Nanobody replacements at the interface with toxin HigB-2

Target, HigB-2 from Enterobacterales: MLFIETEIFTEDVQKLLTDDEFSRFQFFLALNPDYGEVIPETGGLRKVRWVSGGKGKRAGVRVIYFHQVKHYEIRLLLIYRKCSGQVILATVLQ

Starting nanobody: QWQLVESGGGLVQAGGSLRLSCTASGFTVSNYFMGWYRQTAGNEREWVAFILADSILLYADSVKGRFTISRDNAKNTVYLQMNSLKPEDTAVYYCAAGEDLDDLVDQSDEVYWGQGTPVTVSS

Modelled complex:
Amino acid sequence: MLFIETEIFTEDVQKLLTDDEFSRFQFFLALNPDYGEVIPETGGLRKVRWVSGGKGKRAGVRVIYFHQVKHYEIRLLLIYRKCSGQVILATVLQ
Amino acid sequence: QWQLVESGGGLVQAGGSLRLSCTASGFTVSNYFMGWYRQTAGNEREWVAFILADSILLYADSVKGRFTISRDNAKNTVYLQMNSLKPEDTAVYYCAAGEDLDDLVDQSDEVYWGQGTPVTVSS
């Protein structure tokens, strides 16, 4: 399974997950590429909520991704959190 | 407190162009997923374009290559540039804000809506 990241995903994942947490996420998603719920009418985009075991909280991240079945690829588009009813994109935060 | 105000709608001939604007007050557009939707009489409102980040833009298949969503954070405004318009694009266009993509697609109770701006494309 090949993981392909957008530039914004690459920047934001470093701010939101440790390397170990991201490796665990990638391993899980490689074994379960269709785990994320399909978002209808988006051409097959999926959303998955990932809760890191280290904190054990509801402060998990959300990942928008696409599983390209024909090419055995997972395209990681966006990673973010929600806080106080707002989307927290690492690229808009300081 | 929150307000979304759309403008730029009107009558245009097929093949023409319009730019819709959506200015927000009471919140910052860059902290939310923003989108454009359209609705024809007797039909469900359908999404047209979403901006999730400056580099992550989604389009409905019916408008890909013709419509472009963008935003200007300094003006707290989201745009929809509509080119190569067809009579099928005739609708009331709505701006919306949401905290999550599935909320925007499902049009859940957490989505905040503008009042809409009518667009008519004549043949």

The site combined a hydrophobic patch on the target (I8, I39, L45, I64, L78 and Y80) with the basic residues K47 and R62. The binder's CDR1 and CDR2 loops covered much of the patch, CDR3 reached both the patch and the charges, and framework W47 rested on target E41 and T42. All structures and binding effects described here were computed, not measured. Each trial was compared with the working design, meaning the best so far, and replacements were kept only where stated.

Trial 1 made L52D/I56V in CDR2, where L52 lay against target L78 and I56 against target I8. Predicted affinity decreased sharply, and no reliable pose emerged. A carboxylate beside a hydrophobic surface was probably costly, though the shorter valine may have contributed.

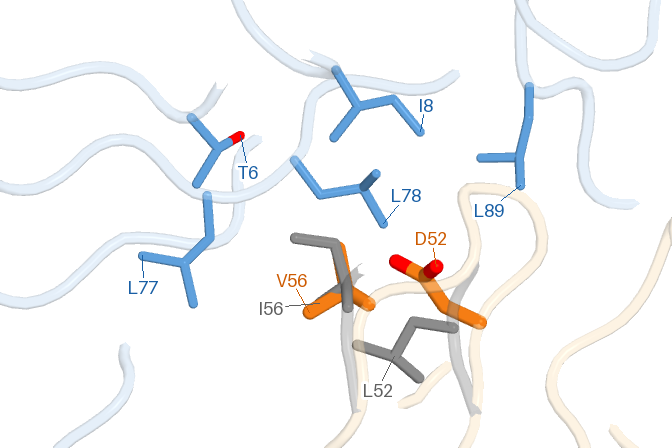
L52D/I56V overlaid on the earlier pose near target I8 and L78, with old side chains gray, new ones orange and target residues blue. Each close-up shows one of several predicted models, with close polar atoms joined by dashes; the discussion ignores those that don't recur across predictions.

Trial 2 was D100N in CDR3. The aspartate formed salt bridges with target K47 and R62, and both packed against and hydrogen-bonded to target Y80. The replacement was predicted to be very harmful, leaving the binding mode uncertain. Asparagine is nearly the same shape, which pointed to the missing charge.

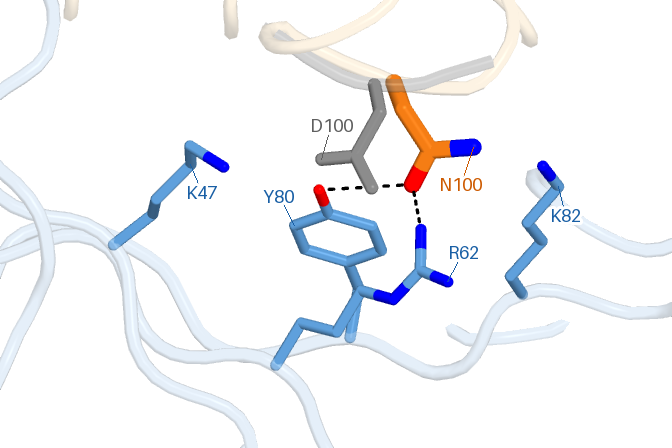
D100N with target K47, R62, Y80 and K82.

In trial 3, D102G removed another CDR3 side chain that formed a salt bridge with target K47. Binding was predicted to weaken. Glycine only grazed K47, and binder D100 stopped packing on target Y80. The lost ion pair and a looser loop were both plausible causes.

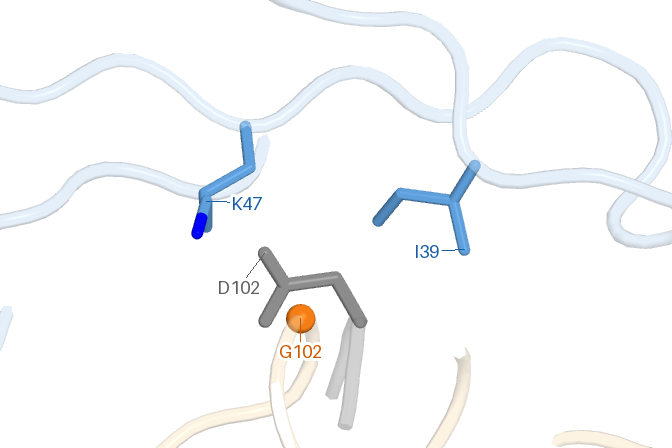
D102G beside target I39 and K47.

Trial 4 made L101I/V105H in CDR3. Both original residues touched target I39, and L101 also reached I64. Predicted affinity decreased. Histidine added packing and a backbone hydrogen bond at target P40, but I101 no longer reached I64, and binder L52 eased off target L78. The lost hydrophobic contact may have outweighed the gains.

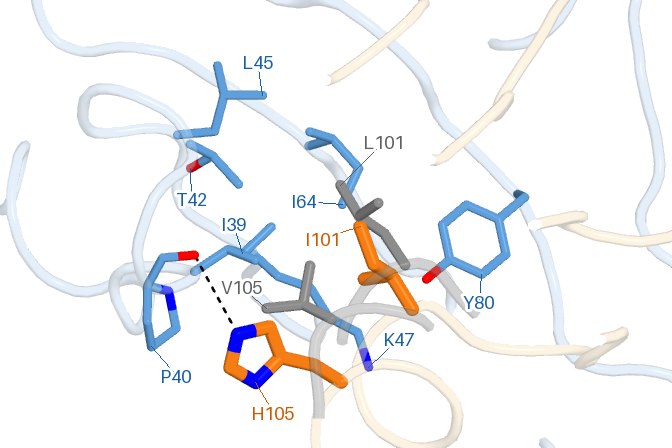
L101I/V105H near target I39, P40 and I64.

Trial 5, D106L, changed a CDR3 residue with no consistent target contact. It was predicted to be helpful and entered the working design. Leucine merely brushed target P40, and binder L52 loosened against target L78, so the contacts did not explain the gain. Removing a charge from a very acidic loop may have helped.

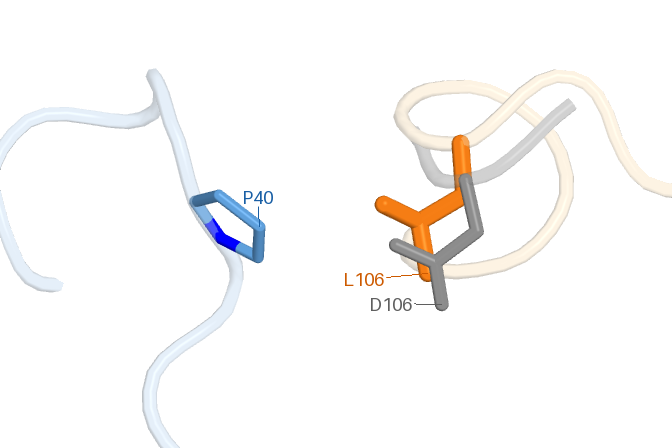
D106L beside target P40.

Trial 6 was L52S, at a leucine now only lightly touching target I64 and L78. Binding was predicted to weaken greatly, and the nanobody could not be placed with confidence. Despite its light contacts, leucine may have shielded the patch from water or supported CDR2 in a way small, polar serine could not.

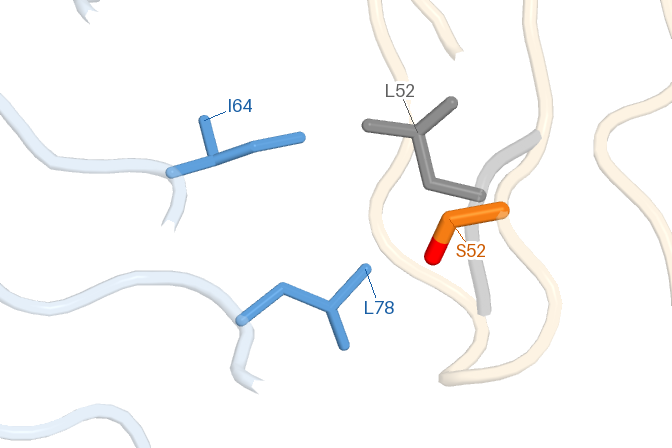
L52S overlaid on the earlier pose, with target I64 and L78.

Trial 7 made D103E/L106K in CDR3, where D103 skimmed target K82 and L106 skimmed target P40. Predicted affinity increased, and both replacements were kept. E103 formed a salt bridge with K82, binder D100 stopped packing on that lysine, and K106 had no regular partner. Glutamate's extra reach was a likely factor, although it was not tested alone.

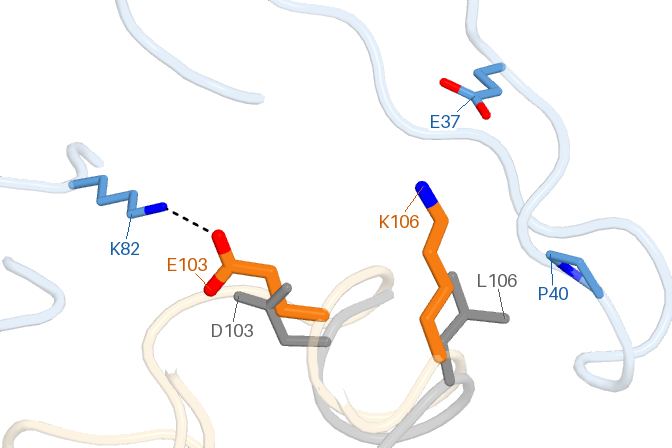
D103E/L106K with target E37, P40 and K82.

In trial 8, L101F replaced the leucine seated against target I39 and I64. The result was a large decrease in predicted affinity. Phenylalanine kept I39 and gained a backbone hydrogen bond to target Y80 but lost I64, while binder D100 lost its packing on Y80. The rigid ring probably fitted this spot poorly and displaced its neighbors.

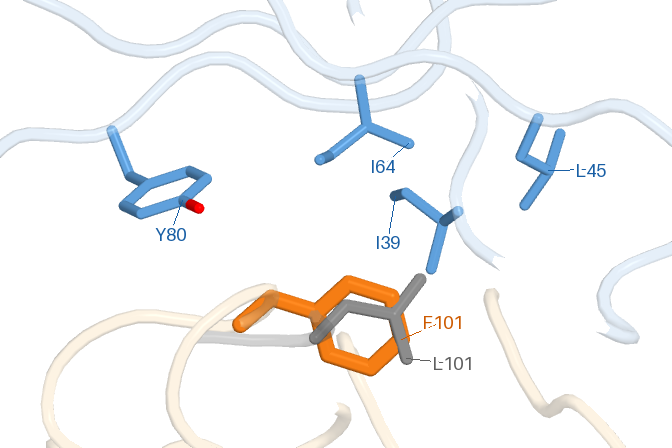
L101F among target I39, L45, I64 and Y80.

Trial 9 made A53S/D54P in CDR2. A53 lightly touched target I8 and L78, while D54 had no lasting contact. The pair was predicted to be very harmful. Serine only grazed I8, proline found no partner, and, among other shifts, binder I56 left target T6 and I8 for L77. Proline's restricted backbone or serine's polarity may have reshaped the loop.

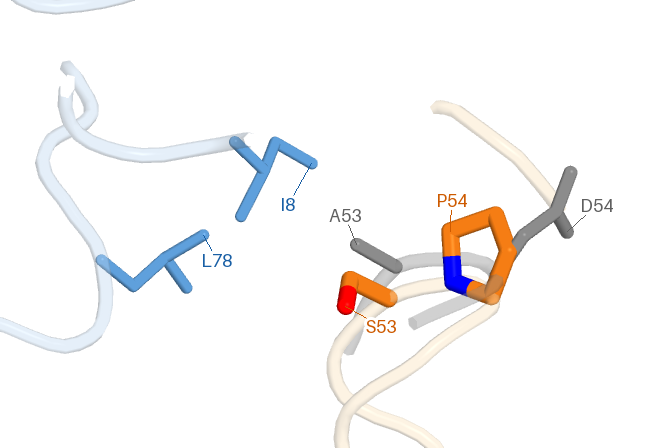
A53S/D54P near target I8 and L78.

Trial 10 was F33N/A53S, changing the same alanine together with a CDR1 ring that lay across target L78, Y80 and V87. Predicted affinity fell steeply, with no dependable pose. Losing an aromatic anchor on the target's strands was the likeliest cause, though F33N was not isolated.

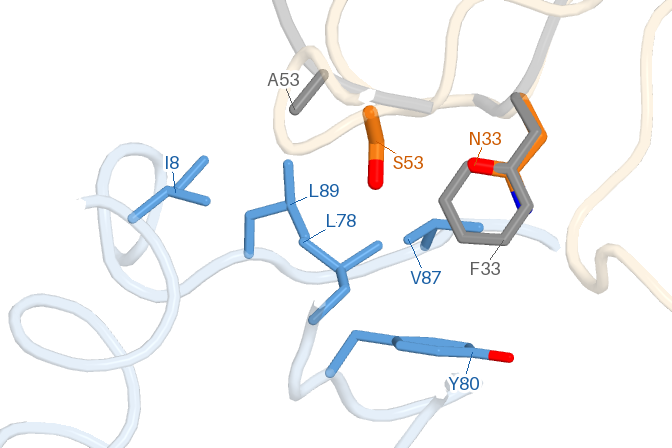
F33N/A53S overlaid on the earlier pose, with target I8, L78, Y80 and V87.

Trial 11, A53S/D109E, paired the alanine near target I8 and L78 with a CDR3 aspartate lacking steady contacts. It was predicted to weaken binding. S53 grazed I8 and E109 stayed unengaged. Binder D100 gained a salt bridge to target K82 while binder E110 lost its own, and L101 slipped off target I64. Serine at 53 was a recurring suspect, but had always come with another change.

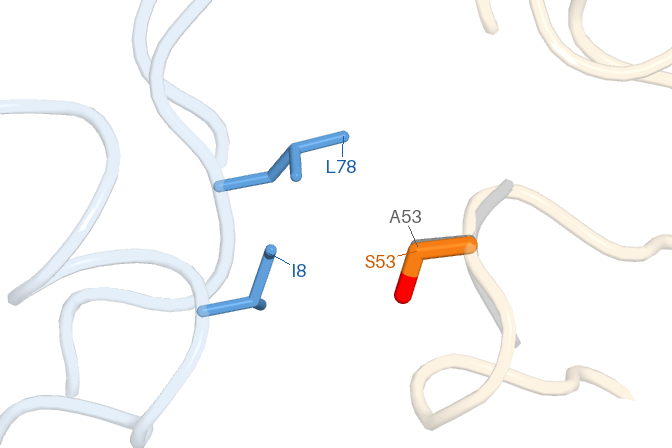
A53S beside target I8 and L78.

Trial 12 made L52I/E99D. L52 brushed target I64, L78 and L89, while E99 in CDR3 packed along target K82, G85, Q86 and V87 and hydrogen-bonded to the G85 and Q86 backbone. Binding was predicted to be much weaker. I52 packed on L78 and D99 formed a salt bridge with K82, but the backbone bonds vanished and binder I56 left target T6 and I8. The new ion pair apparently could not offset those losses.

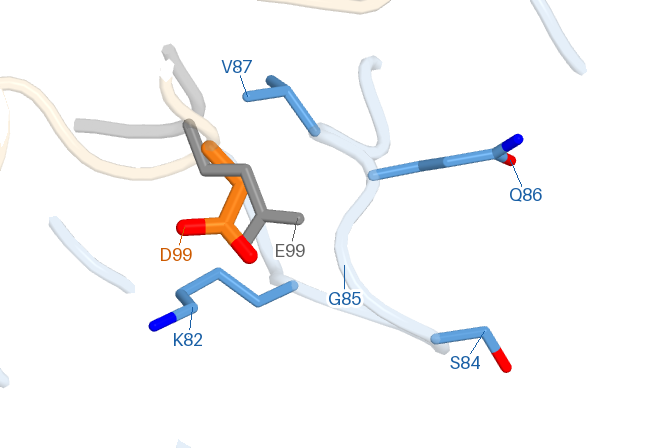
E99D with target K82, G85, Q86 and V87.

Trial 13 was Y32L/G98W. Y32 in CDR1 leaned on target G85 and Q86, hydrogen-bonding to the G85 backbone, and G98 in CDR3 just reached target V87. The combination was predicted to be severely harmful and gave no trustworthy pose. Leucine has no hydroxyl for that bond, and tryptophan may have lacked room.

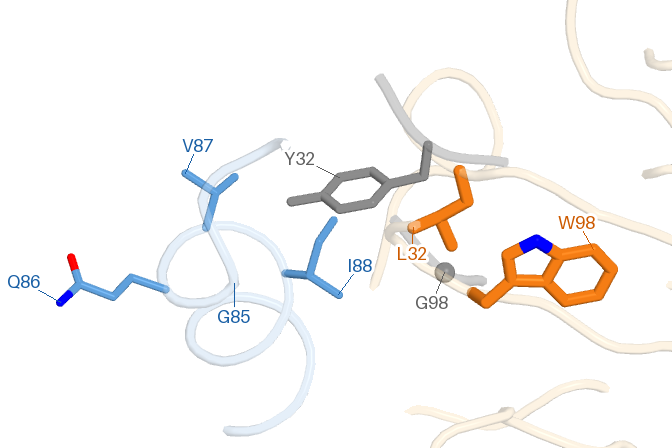
Y32L/G98W near target G85, Q86 and V87.

In trial 14, L52A/E110Q changed the leucine at the hydrophobic patch and a CDR3 glutamate paired with target K82. Predicted affinity dropped greatly, and the pose was unresolved. This agreed with the earlier signs that position 52 suited leucine, although neutralizing E110 could also have mattered.

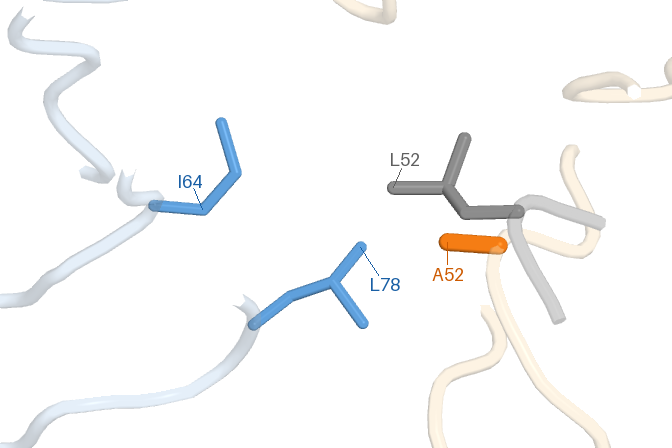
L52A beside target I64 and L78.

Trial 15 made E99T/D100E. E99 lay along target K82 and G85 to V87, and D100 engaged target K47, R62 and Y80. The pair was predicted to strengthen binding and joined the working design. T99 gave up the backbone bonds but hydrogen-bonded to K82 and packed on K82, Q86 and V87. E100 kept the aspartate's partners and added a salt bridge to K82, as binder E103 and E110 lost theirs. Together the new residues seemed to accommodate the basic cluster better.

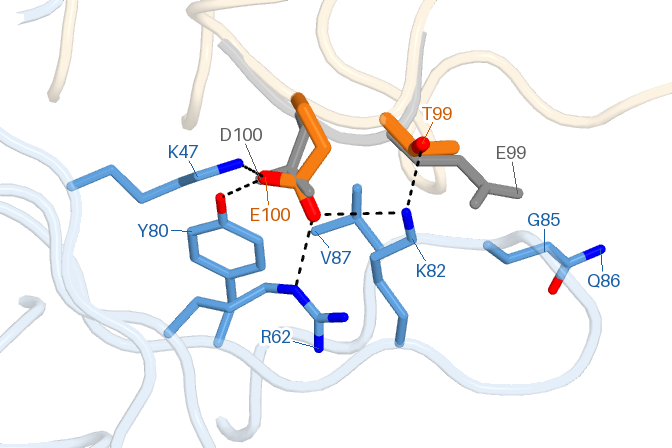
E99T/D100E with target K47, R62, Y80, K82, Q86 and V87.

Trial 16 was D102R, at an aspartate that touched target I39 and formed a salt bridge with K47. It was predicted to be very harmful, and no convincing pose remained. Arginine probably repelled the basic cluster, which would explain a larger penalty than glycine had incurred.

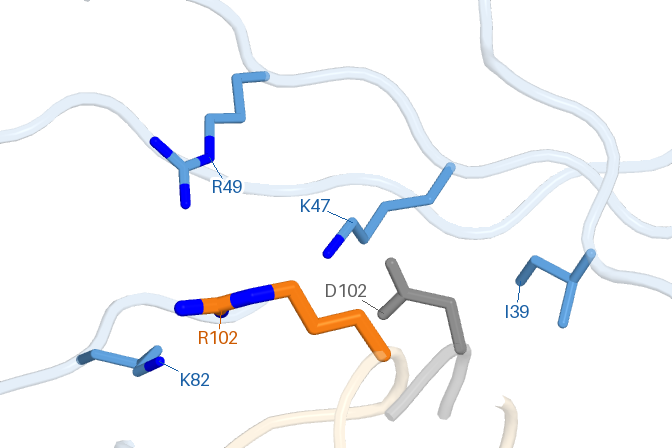
D102R overlaid on the earlier pose, with target I39, K47, R49 and K82.

In trial 17, E100Q neutralized the glutamate that bridged target K47, R62 and K82 and contacted Y80. Predicted affinity decreased. Glutamine hydrogen-bonded to K47 and Y80, but the salt bridges were gone, as was the bond from binder T99 to K82. As with D100N, an amide appeared unable to stand in for the charge.

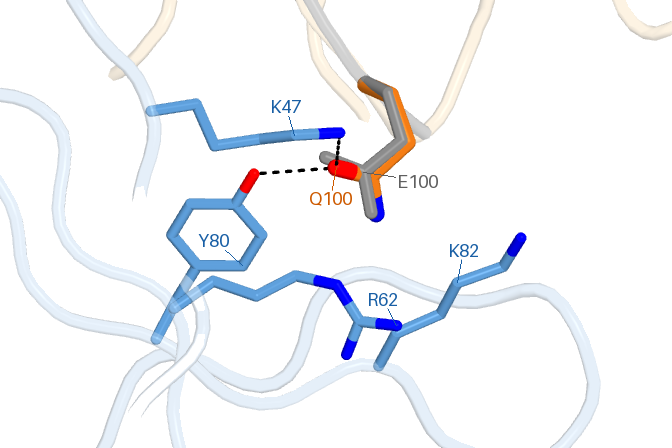
E100Q among target K47, R62, Y80 and K82.

Trial 18 made E100D/L101I, changing that same bridging glutamate and the leucine on target I39 and I64. Binding was predicted to weaken. Both new residues retained those partners, including K82 for D100, so their own contacts did not explain it. Binder D102 lost packing on target I39 and V105 on target E41, hinting at a shifted loop.

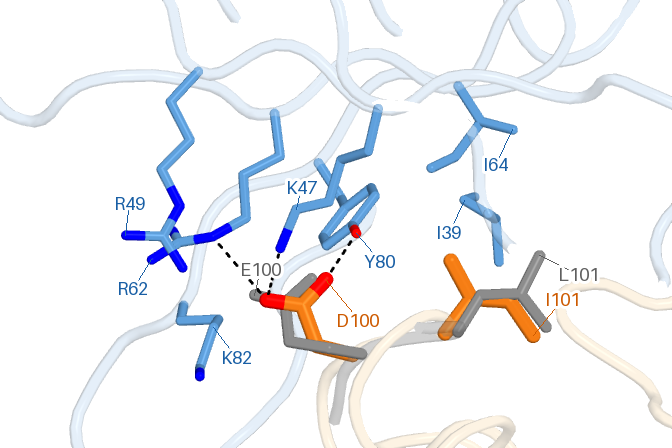
E100D/L101I with target I39, K47, R62, I64, Y80 and K82.

The best design came from trial 15. It carried E99T/D100E/D103E/D106K, all in CDR3, and its predicted affinity was far above that of the start.

Final nanobody: QWQLVESGGGLVQAGGSLRLSCTASGFTVSNYFMGWYRQTAGNEREWVAFILADSILLYADSVKGRFTISRDNAKNTVYLQMNSLKPEDTAVYYCAAGTELDELVKQSDEVYWGQGTPVTVSS

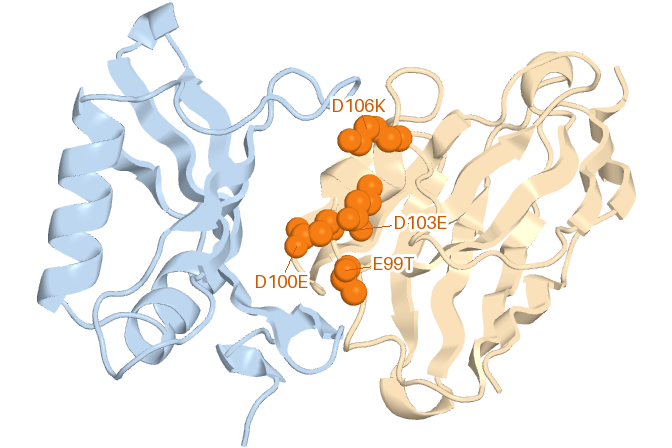
The final complex, with the target pale blue, the binder pale orange and side chains that differ from the start as orange spheres.

For this target, the predictions favored acidic side chains facing the basic cluster, flanked by well-fitted hydrophobic ones. Binder position 100 needed a carboxylate for target K47, R62 and K82, best as glutamate alongside T99, and position 102 favored aspartate for K47. Leucine suited 101, against target I39 and I64, and also 52, despite its light contacts. The rest of the modelled interface rested on the binder's aromatic Y32, F33 and W47, its aliphatic I56, L58 and V105, and a backbone bond from N31 to target V87, though none of these was varied alone. At the edge, the predictions favored removing the aspartate at 106, with E103 and K106 helpful as a pair. They argued against neutral residues at 100 or 102, a positive charge at 102, phenylalanine at 101 and small or polar residues at 52, and, less certainly, against disturbing 32, 33, 53, 54 or 98.